# Side-chain replacements in a minibinder against a 4Fe-4S ferredoxin

Target, a 4Fe-4S ferredoxin from Chloroflexota (possibly one domain of it): MNGMLSVDAKKCMGCYACEIACKEVHGIPPEKLSWIKVVRSDAASSEAEKRGHYLLMVCVHCASPPCVEACPEGVIAQREDGIVLIDSADCTGCELCMEACPYGAIFFSEEDGVAFKCDLCLERVERELWPSCVQHCFAQAFCFEPVG

Starting binder, 70 residues: QRFLYRLEYFKEYFEQKEIDDDSMMAFLISLVRTGANPEEIVDYLFEHVDFDGYSKEEMLKFLDSYVELR

Modelled complex:
């Protein structure tokens, strides 16, 4: 496991409950991006094999986060508990962190000109609750392991 | 009440993405396991989504089986 969250995409059933839960908990309107993304990799898949494979672009809150090292402004930091946060208010929009993320899990707001990413539902985790995406995934495609 | 918000988001996903029956059922189960009322889910779905192969009674019975697993 490379971080606090791991993903087994082979279990994903493509229900989008995780994206919807993410929008709900963070107050994201329906037309805007959630802080995670499910992408169907084969639009012409066979029903017999369920070839509709899914890619989950999810921040795993890496143990050695390349996005922290890539940010020239120092606005991305890893907390002592392992959670990786971005201060988007101080982001200059260079997008280097997006190139550095091996999971494609850092997104860009064209409206605000800044990068944004999952915060591992910090407020929930501090109350000893699961991240909302984990709680709502019936397929159990996520494994959440708080470090510490 | 909170699940209606998520049902409306899901309706938009269903209209914009090719979501098969298994994917839809997984979403509905996730609603029930987090506290949604199966009768309200079924009422919404049969008003707003065109199903093939399922009756309202069959869907309700299916979702009711997940209420006890909350």

The site centers on a target helix bearing Ala17, Glu19, Ile20, Lys23 and Glu24. Around it lie the loop from Met13 to Tyr16, the loop from Ile28 to Glu31, the strand residue Arg40, and a patch formed by Gln135, His136 and Phe138. The binder presents helices 1 and 2, the loop between them, and part of helix 4.

All structures and binding effects described here are computed, not measured. Each step modifies the best design so far, called the incumbent, and is compared with it.

## The Pro30 loop and the His136 patch

Step 1, E12Y, is predicted to stabilize the complex. Binder Glu12, in helix 1, only grazes target Pro30, whereas tyrosine lies against both Pro30 and Glu31. An aromatic ring suits the nonpolar surface of proline, and removing a negative charge near Glu31 may also help. Although binder Glu18 loses a backbone hydrogen bond to target Arg40, the variant becomes the incumbent.

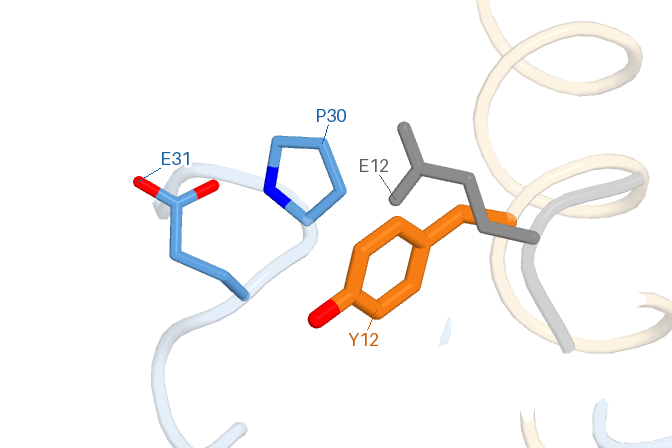
E12Y beside target Pro30 and Glu31, with the old side chain in gray, the new one in orange and target residues in blue. Each close-up shows one of several predicted models, with close polar atoms joined by dashes; a bond that most other predictions lack is treated as absent in the text.

In step 2, R33M+T34N, computed binding goes up sharply. Both positions are in helix 2. Met33 packs on target Phe138 as arginine did, but without a charge. Asn34 keeps threonine's contact with target His136 and adds a hydrogen bond to Gln135, while binder Ser30 gains one to the His136 backbone. The gain cannot be divided between the replacements, and both are carried forward.

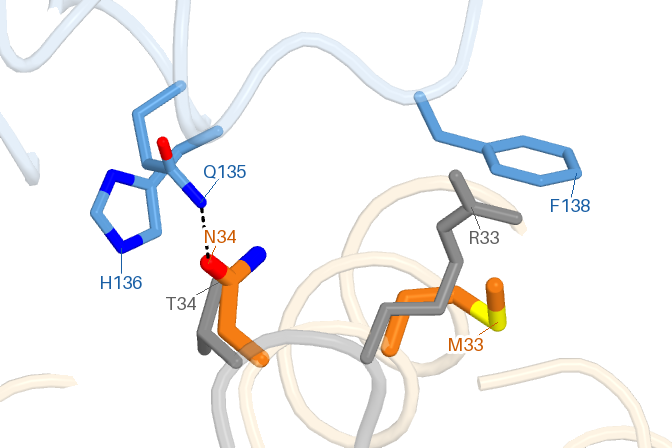
R33M+T34N with target Gln135, His136 and Phe138.

Step 3, M33V, gives a poorer predicted binder. Valine still touches target Phe138, but the hydrogen bond from binder Ser30 to His136 disappears. A short, β-branched side chain has less reach than methionine and is less favorable in a helix, so it may seat this segment less well. Met33 stays.

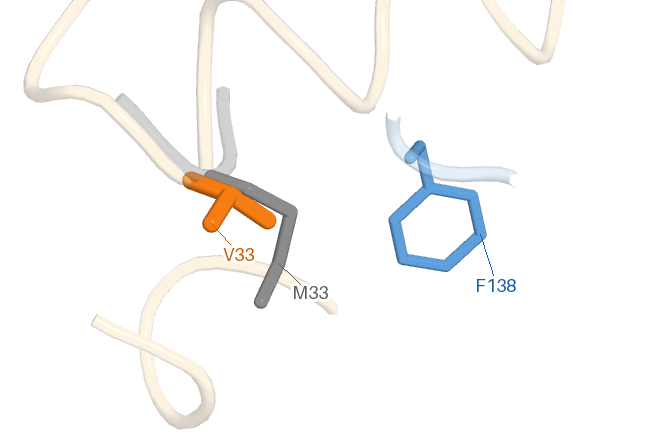
M33V next to target Phe138.

Step 4, S30L, is predicted to destabilize the complex severely. Binder Ser30 hydrogen-bonds to the backbone of target His136; with leucine, the binder can no longer be placed reliably. Leucine lacks the hydroxyl and is much larger, so crowding where helix 2 approaches the target is a plausible cause. Serine is retained.

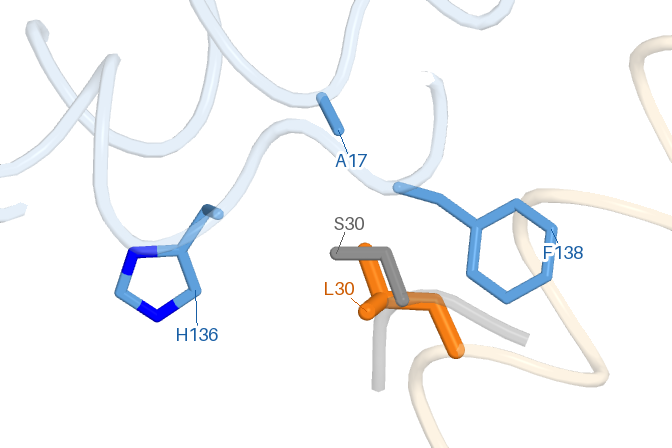
S30L among target Ala17, His136 and Phe138.

With R6A+Y12R in step 5, predicted affinity is much lower. Binder Arg6, in helix 1, packs on target Ile20, Glu24 and His136, with a salt bridge to Glu24 and a hydrogen bond to His136. Alanine is too short to do the same, and the second replacement removes the ring lying on target Pro30. No dependable binding mode emerges, and neither change can be blamed alone. Both are discarded.

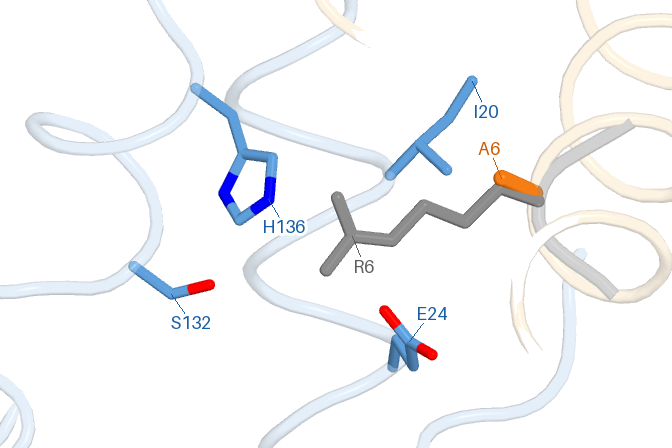
R6A, with the variant laid onto the earlier design's pose, near target Ile20, Glu24, Ser132 and His136.

## The face around Tyr16 and Ile20

Step 6, K17F, leaves computed binding essentially unchanged. Lys17, in the binder loop, rests against target Tyr16, while phenylalanine makes only glancing contact. An aromatic neighbor does not guarantee useful ring packing, and the incumbent keeps lysine.

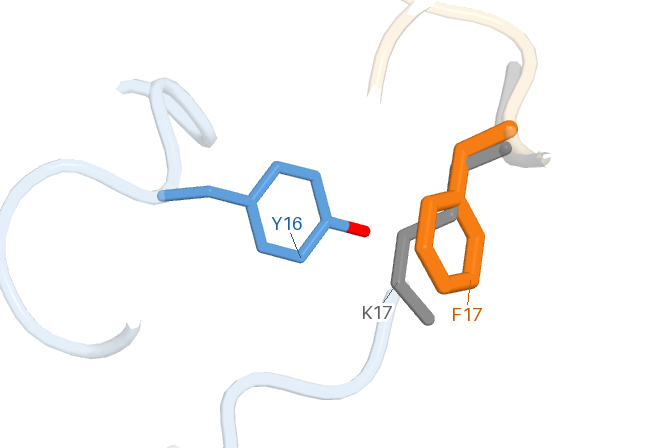
K17F beside target Tyr16.

Step 7, Y12N+D20E, is predicted to diminish binding greatly. Binder Asn12 still touches target Pro30 but loses Glu31. In the binder loop, lengthening Asp20 to glutamate shifts its salt bridge from target Arg51 to Arg40, and binder Tyr66 loses contact with target Phe138. A cost for removing the Tyr12 ring would agree with step 1, but the loop change may contribute too. The pair is dropped.

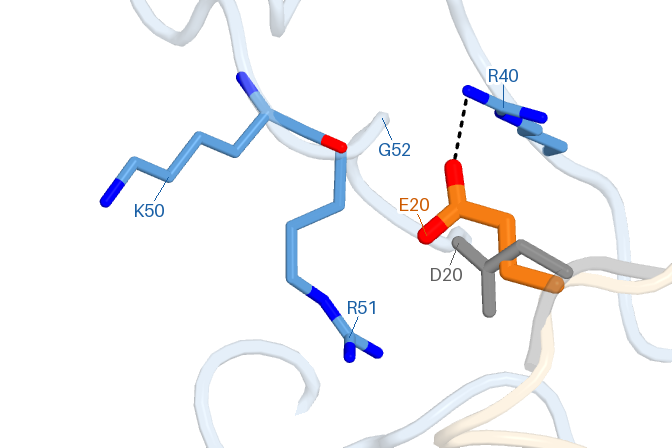
D20E with target Arg40, Lys50, Arg51 and Gly52.

In step 8, Y13K, computed binding goes down steeply. Binder Tyr13, in helix 1, packs against target Tyr16, Glu19, Ile20 and Lys23 and hydrogen-bonds to Glu19 and Lys23. Lysine could in principle pair with Glu19, but it offers no ring and brings a positive charge near Lys23. The variant's placement is uncertain, and it is set aside.

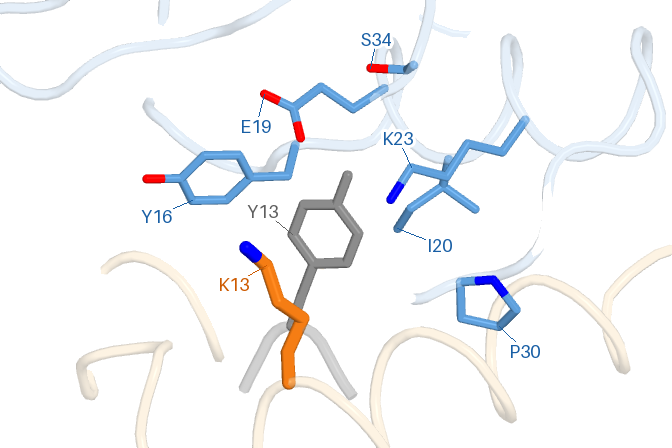
Y13K among target Tyr16, Glu19, Ile20 and Lys23.

Step 9, F10Y, lowers predicted affinity. Either ring at this helix 1 position packs on target Ile20, so the contacts do not explain the difference. The added hydroxyl may be shielded from water without finding a partner. Phe10 remains.

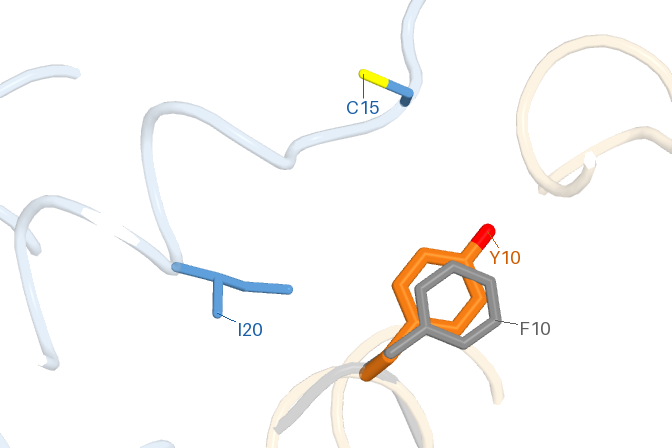
F10Y near target Cys15 and Ile20.

Step 10, Y13I, yields a far poorer predicted binder. Isoleucine is hydrophobic, but it can neither reproduce the broad packing of Tyr13 nor hydrogen-bond to target Glu19 and Lys23, and the model again finds no reliable fit. With step 8, this suggests that neither charge nor hydrophobicity alone substitutes for a ring with a polar tip. Tyrosine stays.

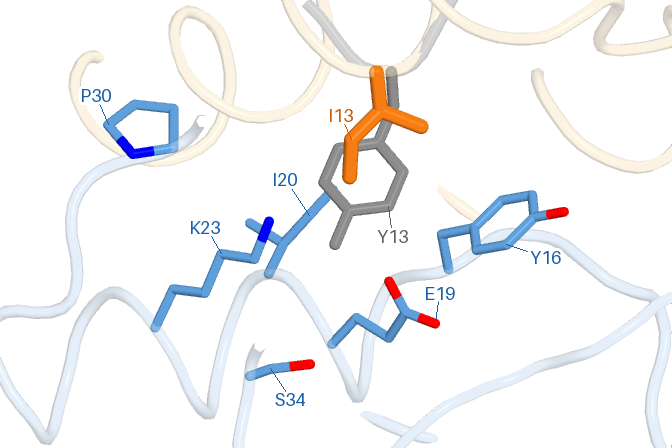
Y13I among target Tyr16, Glu19, Ile20 and Lys23.

Step 11, R6F, is predicted to boost binding. Phenylalanine keeps arginine's packing on target Ile20, Glu24 and His136 and extends it to Ala21. The salt bridge to Glu24 and the hydrogen bond to His136 are lost, as is the bond from binder Ser30 to the His136 backbone. Covering this partly nonpolar surface is apparently worth more than those polar links. The Phe6 variant becomes the incumbent.

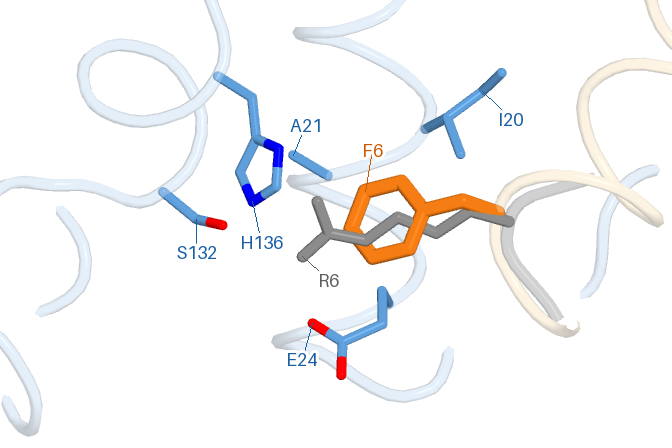
R6F with target Ile20, Ala21, Glu24, Ser132 and His136.

## The Phe138 patch, Ile20 and the binder loop

Step 12, I29A, is predicted to destabilize the complex. Alanine in helix 2 still meets target Phe138, but offers less nonpolar surface than isoleucine, which probably accounts for the loss. Binder Tyr13 also stops packing on target Lys23. New contacts from binder Arg70 to target Phe138 and Gln140 do not compensate, and Ile29 is kept.

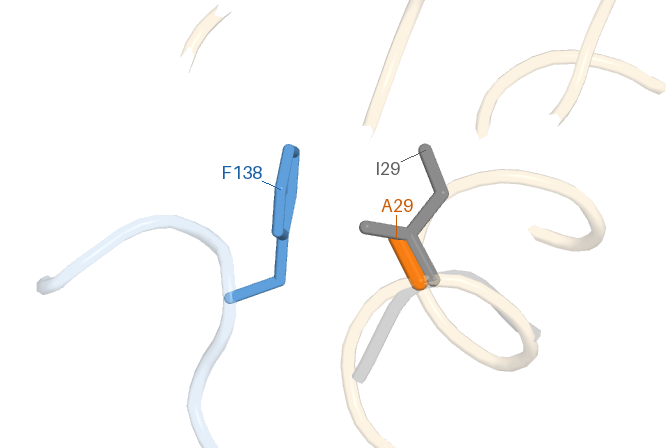
I29A against target Phe138.

Step 13 repeats F10Y, now alongside Phe6, and computed binding again goes down. Packing on target Ile20 persists, and binder Arg2 even gains a salt bridge to target Glu24. The same result in both backgrounds supports the inference that the hydroxyl is unwelcome here, so phenylalanine remains.

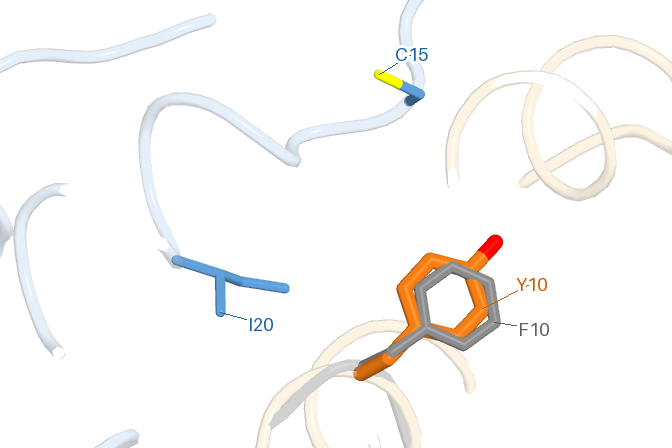
F10Y in the Phe6 background, near target Cys15 and Ile20.

In step 14, K17Y+L69S, predicted affinity is about level. Binder Tyr17 packs on target Tyr16, as lysine does, and adds a hydrogen bond to target Lys37. Position 69, in helix 4, makes no persistent target contact as leucine or serine. The new bond may be too exposed to matter, or the two replacements may offset each other. Neither is adopted.

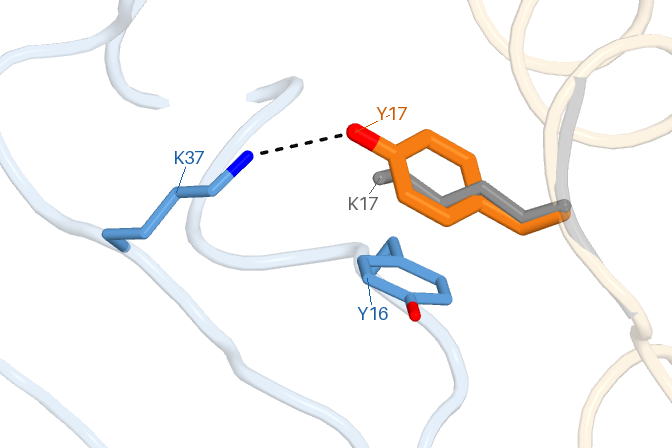
K17Y with target Tyr16 and Lys37.

Step 15, K17E+E18Y, is predicted to diminish binding substantially. Binder Glu17 no longer holds contact with target Tyr16. Binder Glu18, which in the incumbent forms a salt bridge with target Arg40, becomes a tyrosine that merely brushes Tyr16. Binder Phe10 and Tyr66 also lose their packing on Ile20 and Phe138, although Tyr9 gains contact with target Glu24. The binder seems to shift as a whole, and the cause cannot be assigned to one replacement. The incumbent stands.

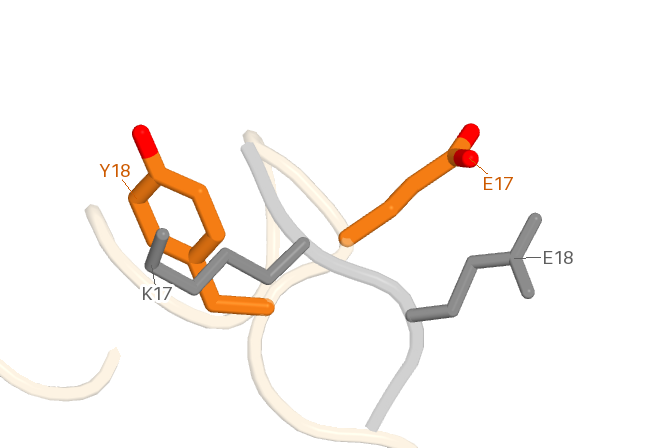
K17E+E18Y, with the old binder laid onto the new pose and no target residue close enough to be drawn.

Step 16, Y66F, makes no appreciable difference to computed binding. Removing the hydroxyl from this helix 4 residue loosens its contact with target Phe138, while binder Arg2 gains a salt bridge to target Glu24. The hydroxyl appears dispensable, but with nothing gained overall, Tyr66 stays.

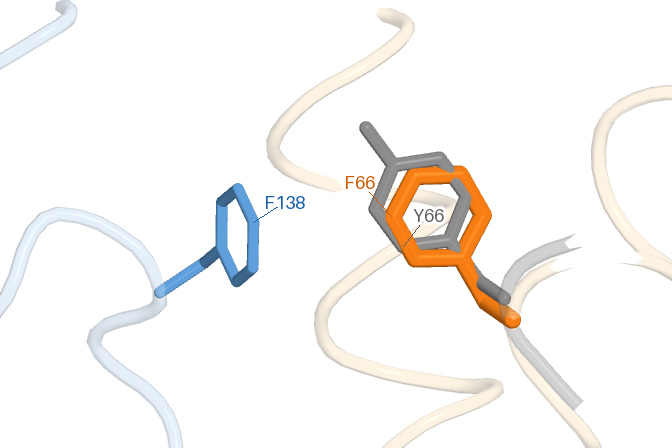
Y66F beside target Phe138.

## The Glu24 region and the Met13 loop

With F6D in step 17, predicted affinity is far lower. Aspartate scarcely reaches target Ile20 and Glu24 and loses Ala21 and His136. It probably both uncovers nonpolar surface and repels Glu24. Elsewhere, binder Tyr9, Glu18 and Ser23 lose their links to target Pro29, Arg40 and Met13, respectively. New contacts from binder Asp20, Ser23 and Phe27 to target Arg40, Tyr54 and Cys15 do not make up the loss. Phe6 is retained.

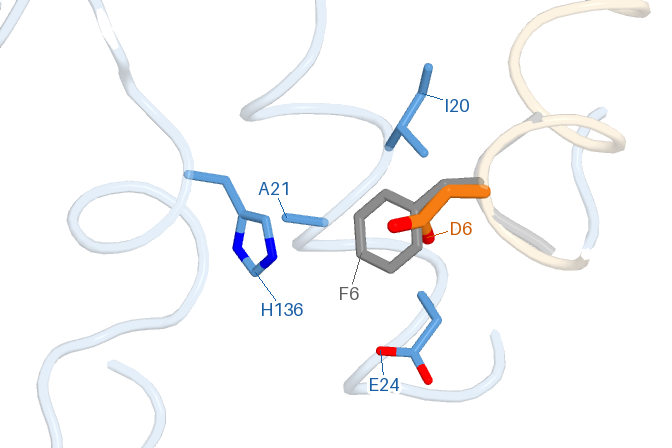
F6D with target Ile20, Ala21, Glu24 and His136.

Step 18, S23H, is predicted to destabilize the complex strongly. Like serine, histidine at this helix 2 position hydrogen-bonds to the backbone of target Met13, and it adds packing on Gly14. Binder Asn34 also gains packing on target Gln135. However, binder Tyr9, Glu18 and Tyr66 lose their contacts with Pro29, Arg40 and Phe138. The larger side chain may pry the binder out of position, and serine is kept.

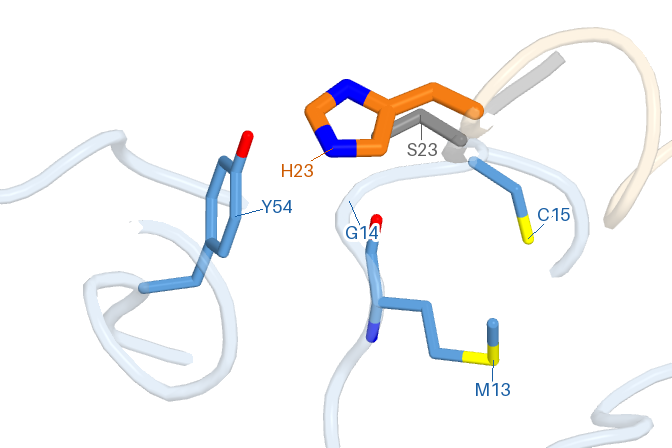
S23H near target Met13, Gly14, Cys15 and Tyr54.

## The resulting complex

The best design is the incumbent from step 11, carrying R6F+E12Y+R33M+T34N. It is a far better predicted binder than the starting design, and its interface is modelled with confidence.

Final binder: QRFLYFLEYFKYYFEQKEIDDDSMMAFLISLVMNGANPEEIVDYLFEHVDFDGYSKEEMLKFLDSYVELR

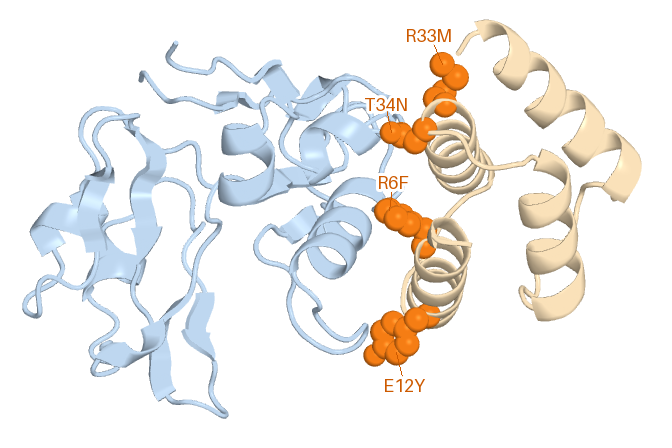
The whole final complex, with the target in pale blue, the binder in pale orange and side chains that differ from the start as orange spheres.

## What the target wants from a binder

The predictions favor an aromatic face on binder helix 1. Position 6 does best with phenylalanine over target Ile20, Ala21, Glu24 and His136, even at the cost of a salt bridge. Position 10 prefers phenylalanine to tyrosine against Ile20, position 12 favors tyrosine on Pro30 and Glu31, and position 13 calls for tyrosine, which combines packing with hydrogen bonds to Glu19 and Lys23. Binder Tyr5 and Tyr9 also engage target Lys23 and the Ile28 backbone, but are untested.

On helix 2, the predictions favor small serines at positions 23 and 30. Size seems the likelier reason, since histidine at 23 keeps the hydrogen bond and the final design does without the one from Ser30. Isoleucine at 29 covers target Phe138, and the untested binder Ala26 and Phe27 pack on target Met13, Cys15, Ala17 and Ile20. Met33 and Asn34 are favored as a pair, although only Asn34 shows direct contacts in the final model, with Gln135 and His136. In the loop, binder Glu18 pairs with target Arg40, but its contribution is not isolated. Aromatic replacements at 17 and phenylalanine at 66 bring no predicted gain.

The changes to avoid, according to these predictions, are an acid at position 6, a hydroxyl on the ring at 10, loss of the tyrosine at 13, bulk at 23 or 30, and shorter side chains at 29 or 33.